Engineer: The target is a reverse transcriptase zinc-binding domain-containing protein from the PACMAD clade, possibly just one domain of it.

Its sequence is: MECQTSISGDASSGQYSSKSTYDMLFLGSTSFGAFERVWKSWAPSKCSFFLWLAMHSRCWTADRLAKRGLPHPIACPLCDQEEETIQHLLISCVFARQFWYLLLRRSGLPNLSPDNALCSLKDWWSRAVEKVPRDLQSGFNSLVILGAWSLWRHRNDCVFNGRSPSLASVLTLAGDELRMWCLAGAKRLNLLSAVVFVFDPG

The starting antibody Fv is: VH: EVQLVESGGGLVQPGGSLRLSCAASGFTFDGIEMNWVRQAPGKGLEWVGFIVDFGNIDTTEYSTSVKGRFTISRDNSKNTLYLQMNSLRAEDTAVYYCARTDGRSYRWFWGQGTLVTVSS VL: DIQMTQSPSSLSASVGDRVTITCRASSSVTNVHWYQQKPGKAPKLLIYDTSSLESGVPSRFSGSGSGTDYTLTISSLQPEDFATYYCQQNNFVPPTFGQGTKLEIK

Computed backbone of the complex, before any changes:
Amino acid sequence: MECQTSISGDASSGQYSSKSTYDMLFLGSTSFGAFERVWKSWAPSKCSFFLWLAMHSRCWTADRLAKRGLPHPIACPLCDQEEETIQHLLISCVFARQFWYLLLRRSGLPNLSPDNALCSLKDWWSRAVEKVPRDLQSGFNSLVILGAWSLWRHRNDCVFNGRSPSLASVLTLAGDELRMWCLAGAKRLNLLSAVVFVFDPG
Amino acid sequence: EVQLVESGGGLVQPGGSLRLSCAASGFTFDGIEMNWVRQAPGKGLEWVGFIVDFGNIDTTEYSTSVKGRFTISRDNSKNTLYLQMNSLRAEDTAVYYCARTDGRSYRWFWGQGTLVTVSS
Amino acid sequence: DIQMTQSPSSLSASVGDRVTITCRASSSVTNVHWYQQKPGKAPKLLIYDTSSLESGVPSRFSGSGSGTDYTLTISSLQPEDFATYYCQQNNFVPPTFGQGTKLEIK
């Protein structure tokens, strides 16, 4: 299930309308740093909204469908090894860890790929950003949103269009998004990308 | 302590194939990024490719000069890295080193190298 | 790809001299590593993360720099320092090396 690209009524704007309002009302239950990273980083609104839902485990992954008695995949559509939760899909999944490794490696950042001992997007992100040089932290935060969005899009492509998981495909998606965001004005992200249309932009 | 020993080099004709091995010891081999680097006689260092494993799934990257002709693999039960070289060309003549990437600094620890000569 | 350009390509110096080798990246990198290679031997790490001295390396070796410009300095050259020196960036894929600086001792 997708947060934004499912049935048109629920995800037409790339935002989760009524549940987004609910989560904003509970801003005090979320650390101020996490709020700033999601909403003050350069990203399209739909991507920021997706990340906010993901940090609160509000995305319609298989585990949430199962809790409501709805049809759902048995295992993670990307690794086929564990139950799909949004935290697994984005962070602890072996496919996700390969993706983050290659994305961050190619972006010239320290090896910050998620440790499978950490099951939370929020916890990983907060520790990872502390290890990024200060002048690159803003771009890194945008890259985290971009990477997570790319994994979600690829997951949805596998679930709804019958595609097999492909690291090459999701890295291509991420590279294309990176180009688009930089052209649209993501200047701090562009600092990471200036040497780095490593995903063969030609 | 950390030890990398390459083997399998030799003389081969253009268009031929050769498989190099790198035996590793003194560190936990599983999950470590391993590289192949080559040095043509009298020339500088050129990265060939790397492999890193995530559980039972390997991820590889190659330089454009060898992509499609060379394949990197590993056998974690034997602590051994491999380089399969196909469709060899004279310009592939070099000493081939394996190198372990340190996960924190991305600095390399090198083996001793094995010579591959591609000549008619 | 990021090109690493070393200067000079070769250098002759006397024991006791201060020697500086420079490395310029075609685009900003976050750090570089420095290696020493003697004839017939594998490269040996000297300096990692721009300025951190590898264990067992004499303190006469030092590194500095940022962005695109990096240096390796040998403060008092010794006879055993005859070698070729390489800088490396490994921040970005593909990892790339400088073309090397051959240091000859008079």
């Amino acid at each position: 299930m997708e947060c934004q690209t499912s049935i048109s009524g629920d995800a037409s704007s790339g935002q989760y309308s009524s549940k987004s309002t609910y989560d904003m009302l509970f801003l005090g239950s979320t650390s101020f740093g996490a709020f700033e990273r999601v909403w003050k980083s350069w990203a399209p609104s739909k991507c920021s909204f997706f990340l906010w839902l993901a940090m609160h485990s509000r995305c319609w992954t298989a585990d949430r469908l199962a809790k409501r008695g709805l049809p759902h995949p048995i295992a993670c559509p990307l690794c086929d090894q564990e139950e799909e939760t949004i935290q697994h899909l984005l962070i602890s999944c072996v496919f996700a860890r390969q993706f983050w490794y290659l994305l961050l490696r190619r972006s010239g950042l320290p090896n910050l790929s998620p440790d499978n001992a950490l099951c939370s997007l929020k916890d990983w992100w907060s520790r990872a950003v502390e290890k990024v040089p200060r002048d690159l932290q803003s771009g890194f935060n945008s890259l985290v949103i971009l990477g997570a969005w790319s994994l979600w899009r690829h997951r949805n492509d596998c679930v709804f269009n019958g595609r097999s998981p492909s690291l090459a495909s999701v890295l291509t998606l991420a590279g294309d998004e990176l180009r688009m965001w930089c052209l649209a004005g993501a200047k701090r992200l562009n600092l990471l990308s200036a040497v780095v249309f490593v995903f063969d932009p030609g | 302590e950390v030890q990398l020993v390459e083997s399998g080099g030799g003389l081969v004709q253009p268009g031929g194939s050769l498989r190099l091995s790198c035996a590793a010891s003194g560190f936990t081999f599983d999950g470590i990024e391993m590289n192949w680097v080559r040095q043509a006689p009298g020339k500088g260092l050129e990265w060939v490719g790397f492999i890193v494993d995530f559980g039972n799934i390997d991820t590889t990257e190659y330089s454009t000069s060898v992509k499609g002709r060379f394949t990197i693999s590993r056998d974690n039960s034997k602590n051994t890295l491999y380089l399969q070289m196909n469709s060899l060309r004279a310009e592939d003549t070099a000493v081939y080193y394996c190198a372990r990437t340190d996960g924190r600094s991305y600095r390399w620890f090198w083996g001793q190298g094995t010579l591959v000569t591609v000549s008619s | 790809d990021i090109q690493m350009t070393q200067s000079p390509s070769s250098l002759s110096a006397s024991v006791g001299d201060r020697v500086t080798i420079t490395c310029r990246a075609s685009s900003s990198v976050t750090n570089v590593h420095w290696y020493q290679q003697k004839p017939g031997k594998a490269p040996k790490l000297l300096i990692y993360d721009t300025s951190s001295l590898e264990s067992g390396v004499p303190s006469r070796f030092s590194g500095s720099g940022s962005g695109t410009d990096y240096t390796l300095t040998i403060s008092s050259l010794q006879p055993e320092d005859f070698a070729t020196y390489y800088c490396q960036q490994n921040n970005f894929v593909p990892p790339t090396f400088g073309q090397g600086t051959k240091l000859e001792i008079k």

With numbering sequential along each chain, where is the site?

Analyst: It centers on the target's helical stretch from Arg97 to Arg106. VH Phe54 lies against target Arg97, Gln98 and Tyr101, while VH Glu33 and Glu61 form salt bridges with target Arg105 and Arg106, respectively. CDR-L3 meets the target around Arg105 and Gly108. All structures and binding effects here come from computation, not measurement.

Engineer: What comes of VH Ile57→Tyr in CDR-H2 with VL Asn91→Tyr in CDR-L3?

Analyst: The pair is predicted to improve binding and becomes the current lead. VH Ile57 only packs against target Gln98, whereas tyrosine also reaches Val94 and hydrogen-bonds to Gln98 and the Cys79 backbone. VL Tyr91 extends its position's contact from target Gly108 to Leu109 and Pro110. Both rings plausibly help by covering more surface.

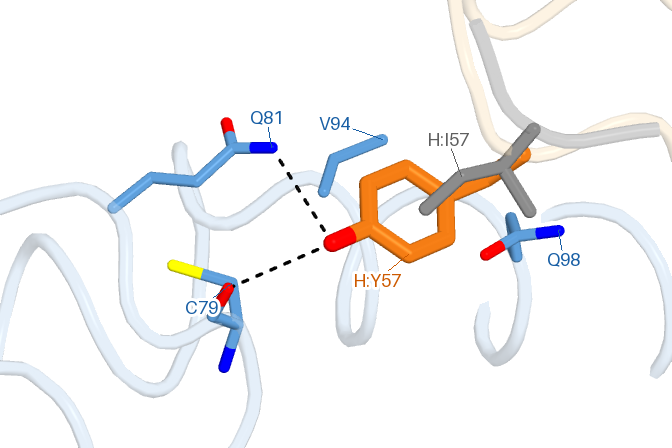
VH Ile57→Tyr near target Cys79, Val94 and Gln98, with the old side chain gray, the new one orange and target residues blue. Here and below, any dashes link polar atoms that lie close in one sampled model; the text counts only contacts that most of the models share.

Engineer: And VH Val52→Tyr in CDR-H2, with VL Thr30→Ser in CDR-L1 and VL Tyr91→Trp?

Analyst: That variant is far less likely to bind, by the model. In the lead, VH Val52 rests on target Tyr101 and VL Thr30 hydrogen-bonds to the Gly108 backbone. No reliable pose emerges, so crowding by the larger rings is only a guess.

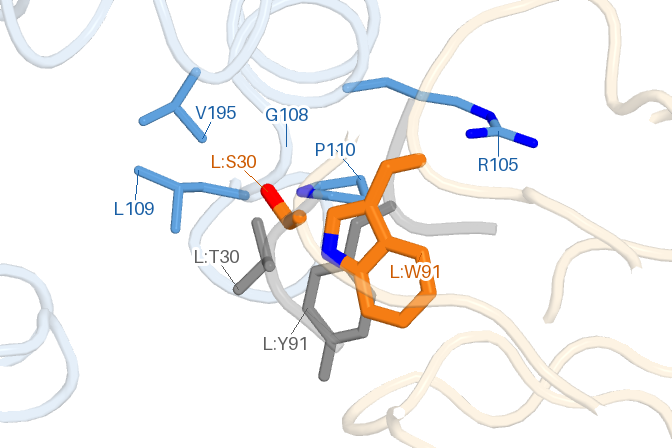
VL Tyr91→Trp and Thr30→Ser near target Gly108, Leu109 and Pro110.

Engineer: What about VH Asp30→Trp in CDR-H1, VH Tyr57→Glu and VL Tyr91→Phe?

Analyst: They are predicted to impair binding sharply. VH Trp30 finds target Asn116, where aspartate has no steady contact. But VH Glu57 merely grazes Gln98, and VL Phe91 keeps only Gly108. The loss of both tyrosines' reach probably outweighs the new contact.

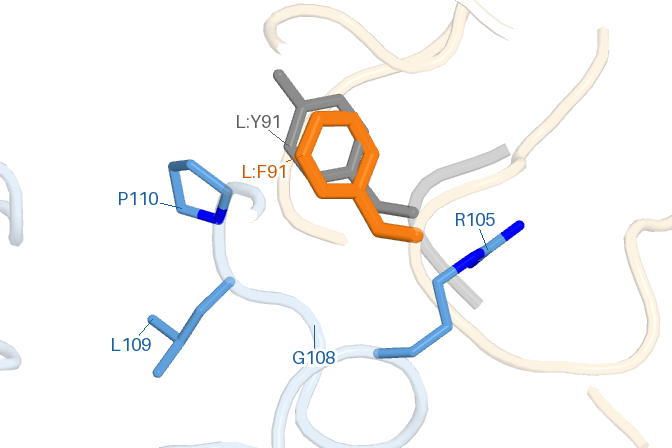
VL Tyr91→Phe near target Gly108, Leu109 and Pro110.

Engineer: How do VH Phe29→Leu in CDR-H1, VH Asn56→Pro in CDR-H2 and VL Val93→Leu in CDR-L3 fare?

Analyst: By the model, this variant is more likely to bind, and it takes over as lead. VL Leu93 spans target Arg105 and Arg106, where valine covers only Arg105; a longer hydrocarbon may suit their nonpolar stems. VH Pro56 newly brushes Val94 and could stiffen its loop, while VH residue 29 stays off the target. The gain comes despite VH Tyr106 losing its hydrogen bond to the target's Asn111 backbone.

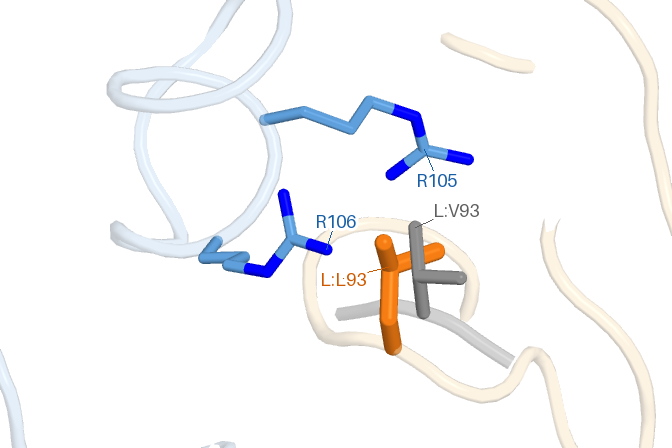
VL Val93→Leu beside target Arg105 and Arg106.

Engineer: Suppose we take VH Tyr106→Phe in CDR-H3 with VL Thr30→Ser?

Analyst: That is predicted to impair binding greatly. Without its hydroxyl, the VH ring stays on target Arg105 but trades Asn111 for Pro110. VL Ser30 loses threonine's hydrogen bond to Gly108, and CDR-H2 loses bonds to Gln98 and Leu78. These small trims may unsettle the wider interface.

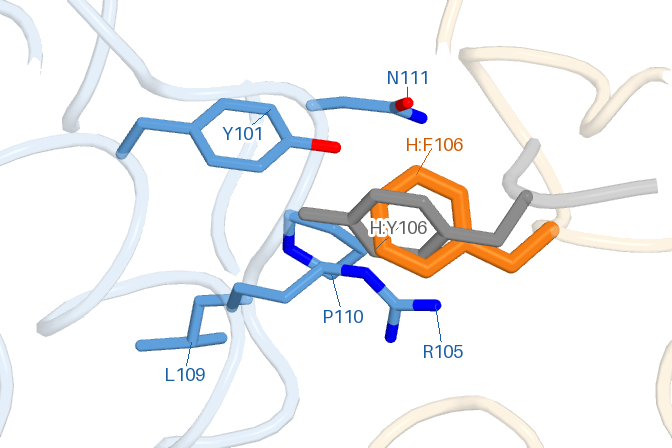
VH Tyr106→Phe near target Arg105, Pro110 and Asn111.

Engineer: What of VH Asp58→Thr in CDR-H2, plus VH Gly103→Lys and Arg104→Pro in CDR-H3?

Analyst: Together they are predicted to improve binding, giving a new lead. The pose shifts, and the backbone hydrogen bond to target Asn111 passes from VH Gly103 to Pro104, whose arginine predecessor makes only glancing contact. VH Tyr106 gains a bond to the Pro110 backbone, though CDR-H2 loses bonds to Gln98 and Leu78. VH Lys103 and Thr58 hardly engage. Proline may steady the loop, but its contribution is not isolated.

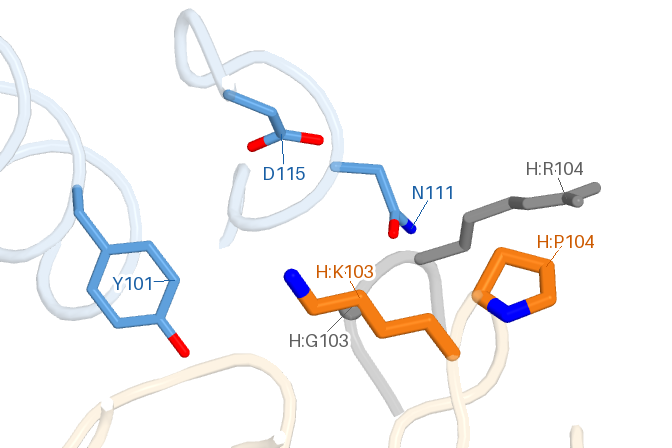
VH Arg104→Pro and Gly103→Lys near target Tyr101 and Asn111.

Engineer: And VH Trp108→Lys in CDR-H3, VL Thr30→Arg and VL Ser52→Thr in CDR-L2?

Analyst: The model makes this variant much less likely to bind. VL residue 30 goes from skimming target Gly108 to reaching Leu136 and the Leu191 backbone. The pose shifts, VH Thr59 and Glu61 leave Leu102, and the Arg106 salt bridge breaks, which new contacts apparently cannot offset. The other mutated positions have no steady target contact before or after.

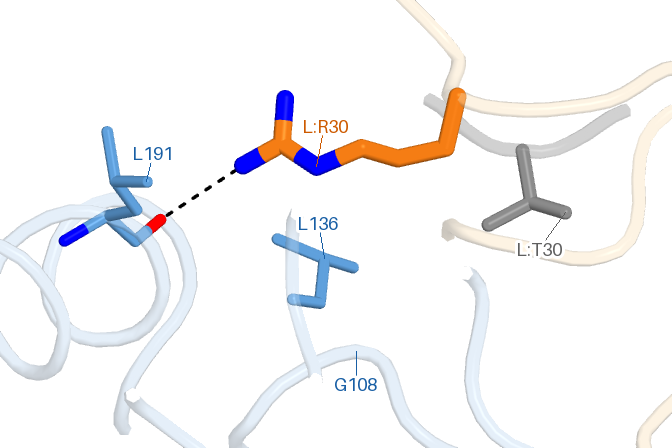
VL Thr30→Arg near target Gly108, Leu136 and Leu191.

Engineer: What happens with VH Val52→Phe and Thr59→Asp, both in CDR-H2, and VL Leu93→Ser?

Analyst: They are predicted to impair binding severely, and no dependable pose remains. In the lead, VH Thr59 hydrogen-bonds to target Gln98 and rests on Leu102. A charge beside that leucine, a bulky ring against Tyr101 or lost packing on the arginines could each be responsible.

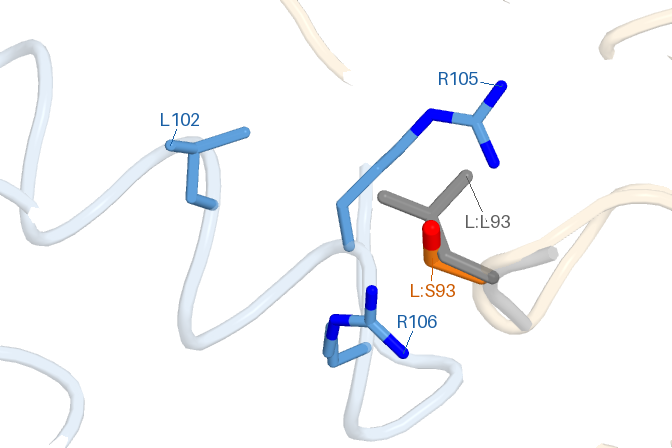
VL Leu93→Ser, laid onto the earlier design's pose, near target Arg105 and Arg106.

Engineer: How about VH Thr59→Ile with VL Tyr91→Asn?

Analyst: This variant is less likely to bind, by the model. VH Ile59 packs against target Gln98, Tyr101 and Leu102 but has no hydroxyl to bond with Gln98. VL Asn91 only skims the Gly108 and Pro110 surface that tyrosine covers. Either loss could matter.

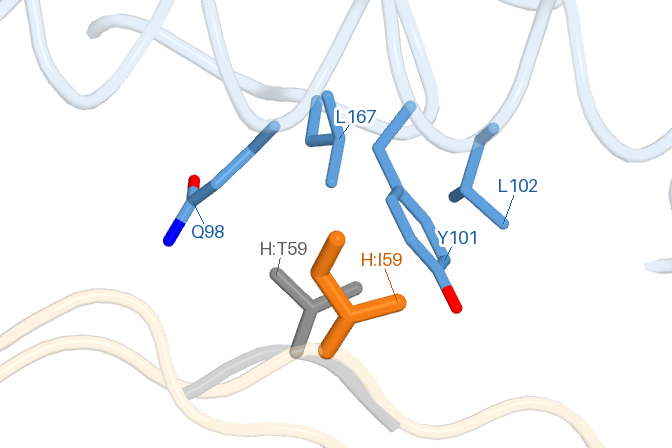
VH Thr59→Ile near target Gln98, Tyr101 and Leu102.

Engineer: And VH Trp108→Lys with VL Thr30→Arg, leaving VL Ser52 alone?

Analyst: The pair is predicted to impair binding heavily, so the earlier drop does not require VL Ser52→Thr. VL Arg30 again reaches target Leu136 and the pose shifts, costing the VH Pro104 bond to Asn111 and VH Tyr106 packing on Arg105. The arginine may pull the binder aside, or VH Trp108 may support the loops from within.

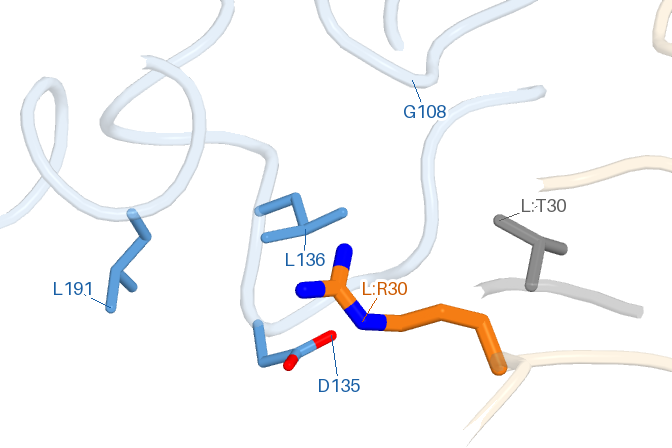
VL Thr30→Arg near target Gly108 and Leu136.

Engineer: What follows from VH Glu33→Ile in CDR-H1, VL Ser27→Asp in CDR-L1 and VL Asn90→Tyr in CDR-L3?

Analyst: By the model, the variant is far less likely to bind. In the lead, VH Glu33 and VL Asn90 both hold target Arg105, and the glutamate also bonds to Tyr101. The variant docks differently, with VH Ile33 on target Phe49 and Trp52, VL Tyr90 grazing Trp39 and Trp52, and VL residue 27 losing its faint contact with Val195. Removing both polar partners of Arg105 may release the original site.

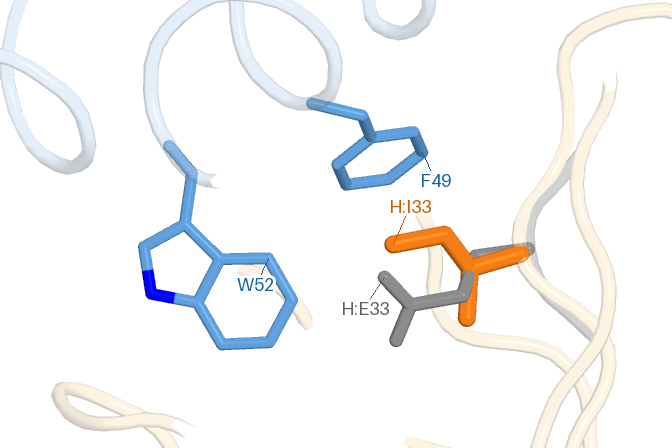
VH Glu33→Ile near target Phe49 and Trp52, with the old binder laid onto the new pose.

Engineer: What about VH Glu33→Thr with VH Tyr57→Glu?

Analyst: That is predicted to impair binding strongly. VH Thr33, short and uncharged, has no steady contact. VH Glu57 only brushes target Gln98, whereas the lead's tyrosine now bonds to Gln81 and covers Val94. In a shifted pose, VH Glu61 swaps Arg106 for Arg105, apparently an inadequate substitute.

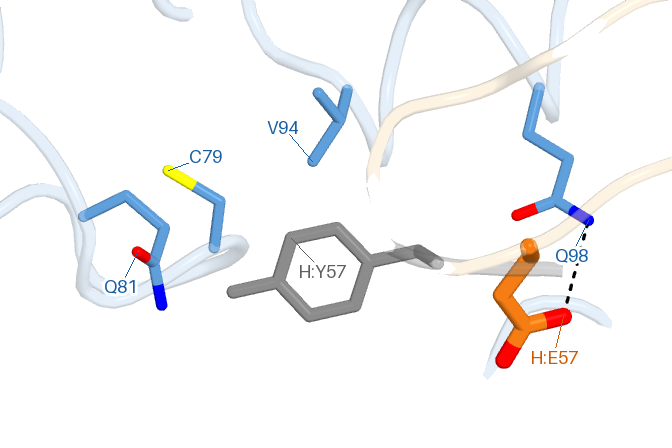
VH Tyr57→Glu near target Gln81, Val94 and Gln98.

Engineer: Suppose VH Tyr57→Ile, VL Tyr91→Asn and VL Leu93→Val restore those starting residues?

Analyst: The result is much less likely to bind, by the model. VH Ile57 contacts target Phe95 and Gln98 but gives up Gln81 and Val94. VL Asn91 barely meets the surface around Gly108, and VL Val93 loses Arg106 and a backbone bond to Arg105. The shorter side chains seem to leave both flanks underfilled.

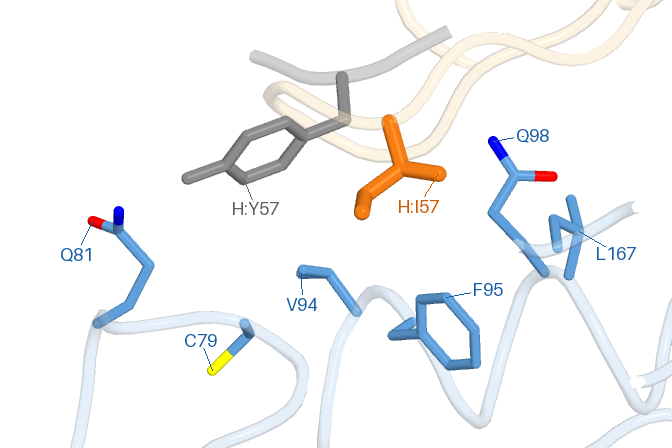
VH Tyr57→Ile near target Gln81, Val94, Phe95 and Gln98.

Engineer: And VH Phe54→Tyr in CDR-H2 with VL Tyr91→Lys?

Analyst: They are predicted to impair binding drastically, with no trustworthy pose. The added hydroxyl may not fit where VH Phe54 meets target Arg97, Gln98 and Tyr101. Alternatively, a flexible, charged lysine may be a poor cover for Gly108 and Pro110.

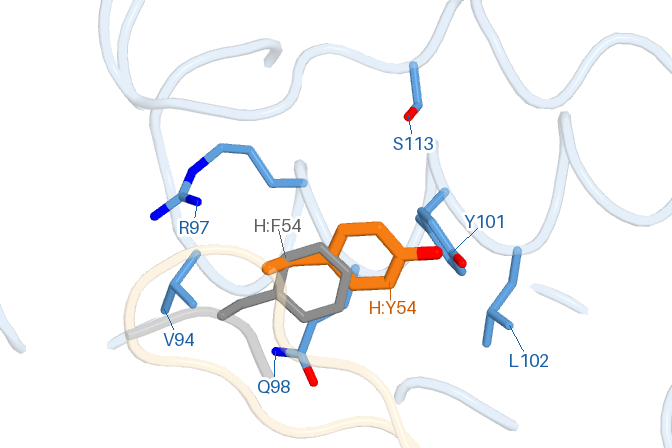
VH Phe54→Tyr, laid onto the earlier design's pose, near target Arg97, Gln98 and Tyr101.

Engineer: How do VH Phe54→Leu, VH Tyr57→Gln and VL Leu93→Ser do?

Analyst: The model rates this variant far less likely to bind and cannot place it with confidence. Both VH rings that lie along the target helix are gone, as is the leucine over Arg105 and Arg106. Lost packing is a plausible cause, though there are no new contacts to judge by.

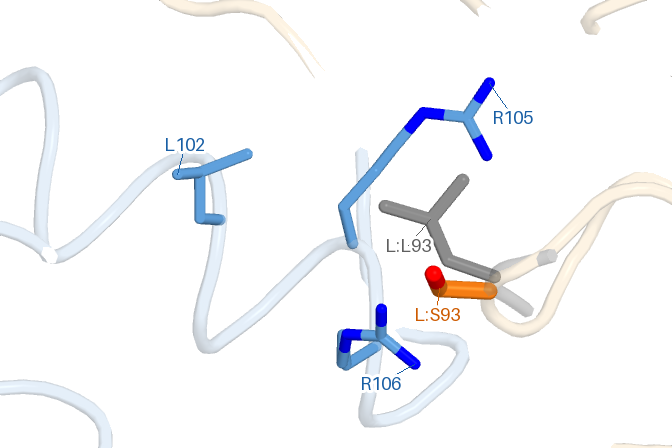
VL Leu93→Ser, laid onto the earlier design's pose, near target Leu102, Arg105 and Arg106.

Engineer: What of VL Tyr91→Asn and Leu93→Val with VH Tyr57 kept?

Analyst: This is predicted to impair binding, though less than with VH Tyr57→Ile included. VL Asn91 again loses the packing on target Gly108 and Pro110, and VL Val93 retains only Arg105. The comparison suggests that VH Tyr57 makes its own contribution.

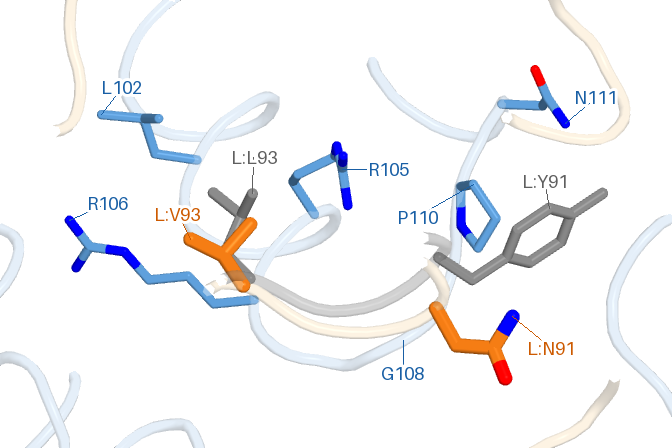
VL Tyr91→Asn and Leu93→Val near target Arg105, Arg106, Gly108 and Pro110.

Engineer: And VH Phe50→His in CDR-H2 with VL Asn90→Val?

Analyst: It is about as likely to bind, by the model, so the current lead stays. VH residue 50 trades packing on target Leu102 for a hydrogen bond to Tyr101, and VL residue 90 exchanges its Arg105 bonds for a backbone bond to Asn111. As the pose shifts, VH Glu33 loses Tyr101 and Arg105, but VH Glu61 pairs with Arg105. The new interactions may balance the old.

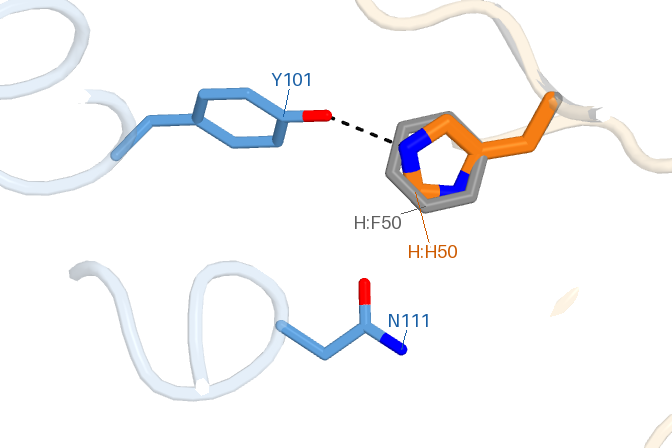
VH Phe50→His near target Tyr101 and Asn111, with the old binder laid onto the new pose.

Engineer: Which design is best overall?

Analyst: The current lead, which carries VH Phe29→Leu, Asn56→Pro, Ile57→Tyr, Asp58→Thr, Gly103→Lys and Arg104→Pro, with VL Asn91→Tyr and Val93→Leu. It is far more likely to bind than the start, by the model, with moderate confidence in its interface.

Its sequence is: VH: EVQLVESGGGLVQPGGSLRLSCAASGFTLDGIEMNWVRQAPGKGLEWVGFIVDFGPYTTTEYSTSVKGRFTISRDNSKNTLYLQMNSLRAEDTAVYYCARTDKPSYRWFWGQGTLVTVSS VL: DIQMTQSPSSLSASVGDRVTITCRASSSVTNVHWYQQKPGKAPKLLIYDTSSLESGVPSRFSGSGSGTDYTLTISSLQPEDFATYYCQQNYFLPPTFGQGTKLEIK

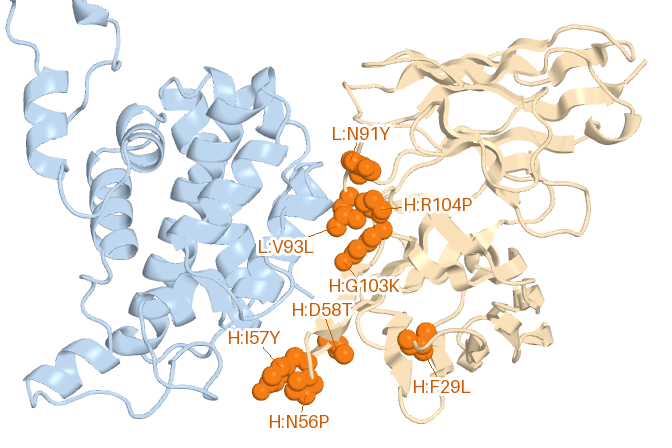
The final complex, with the target pale blue, the binder pale orange and side chains that differ from the start as orange spheres.

Engineer: So what does this target want from a binder?

Analyst: The predictions favor rings along the helix: VH Phe54 on target Arg97, Gln98 and Tyr101, and VH Tyr57 reaching Gln81 and Val94. Between them and the target's Leu102, they favor compact VH Val52 and hydrogen-bonding Thr59. Target Arg105 and Arg106 suit acidic partners, VH Glu33 and Glu61, with nonpolar cover from VL Leu93. Around target Gly108 to Asn111, the preference is for VL Tyr91 and VH Tyr106, with a backbone bond from VH Pro104. VH Phe50 and VL Asn90 appear replaceable as a pair.

The predictions disfavor variants that shrink those rings or VL Leu93, enlarge VH Val52, remove the charge of VH Glu33, or combine VH Lys108 with VL Arg30. Since the mutations come in groups, most single-position preferences remain inferences.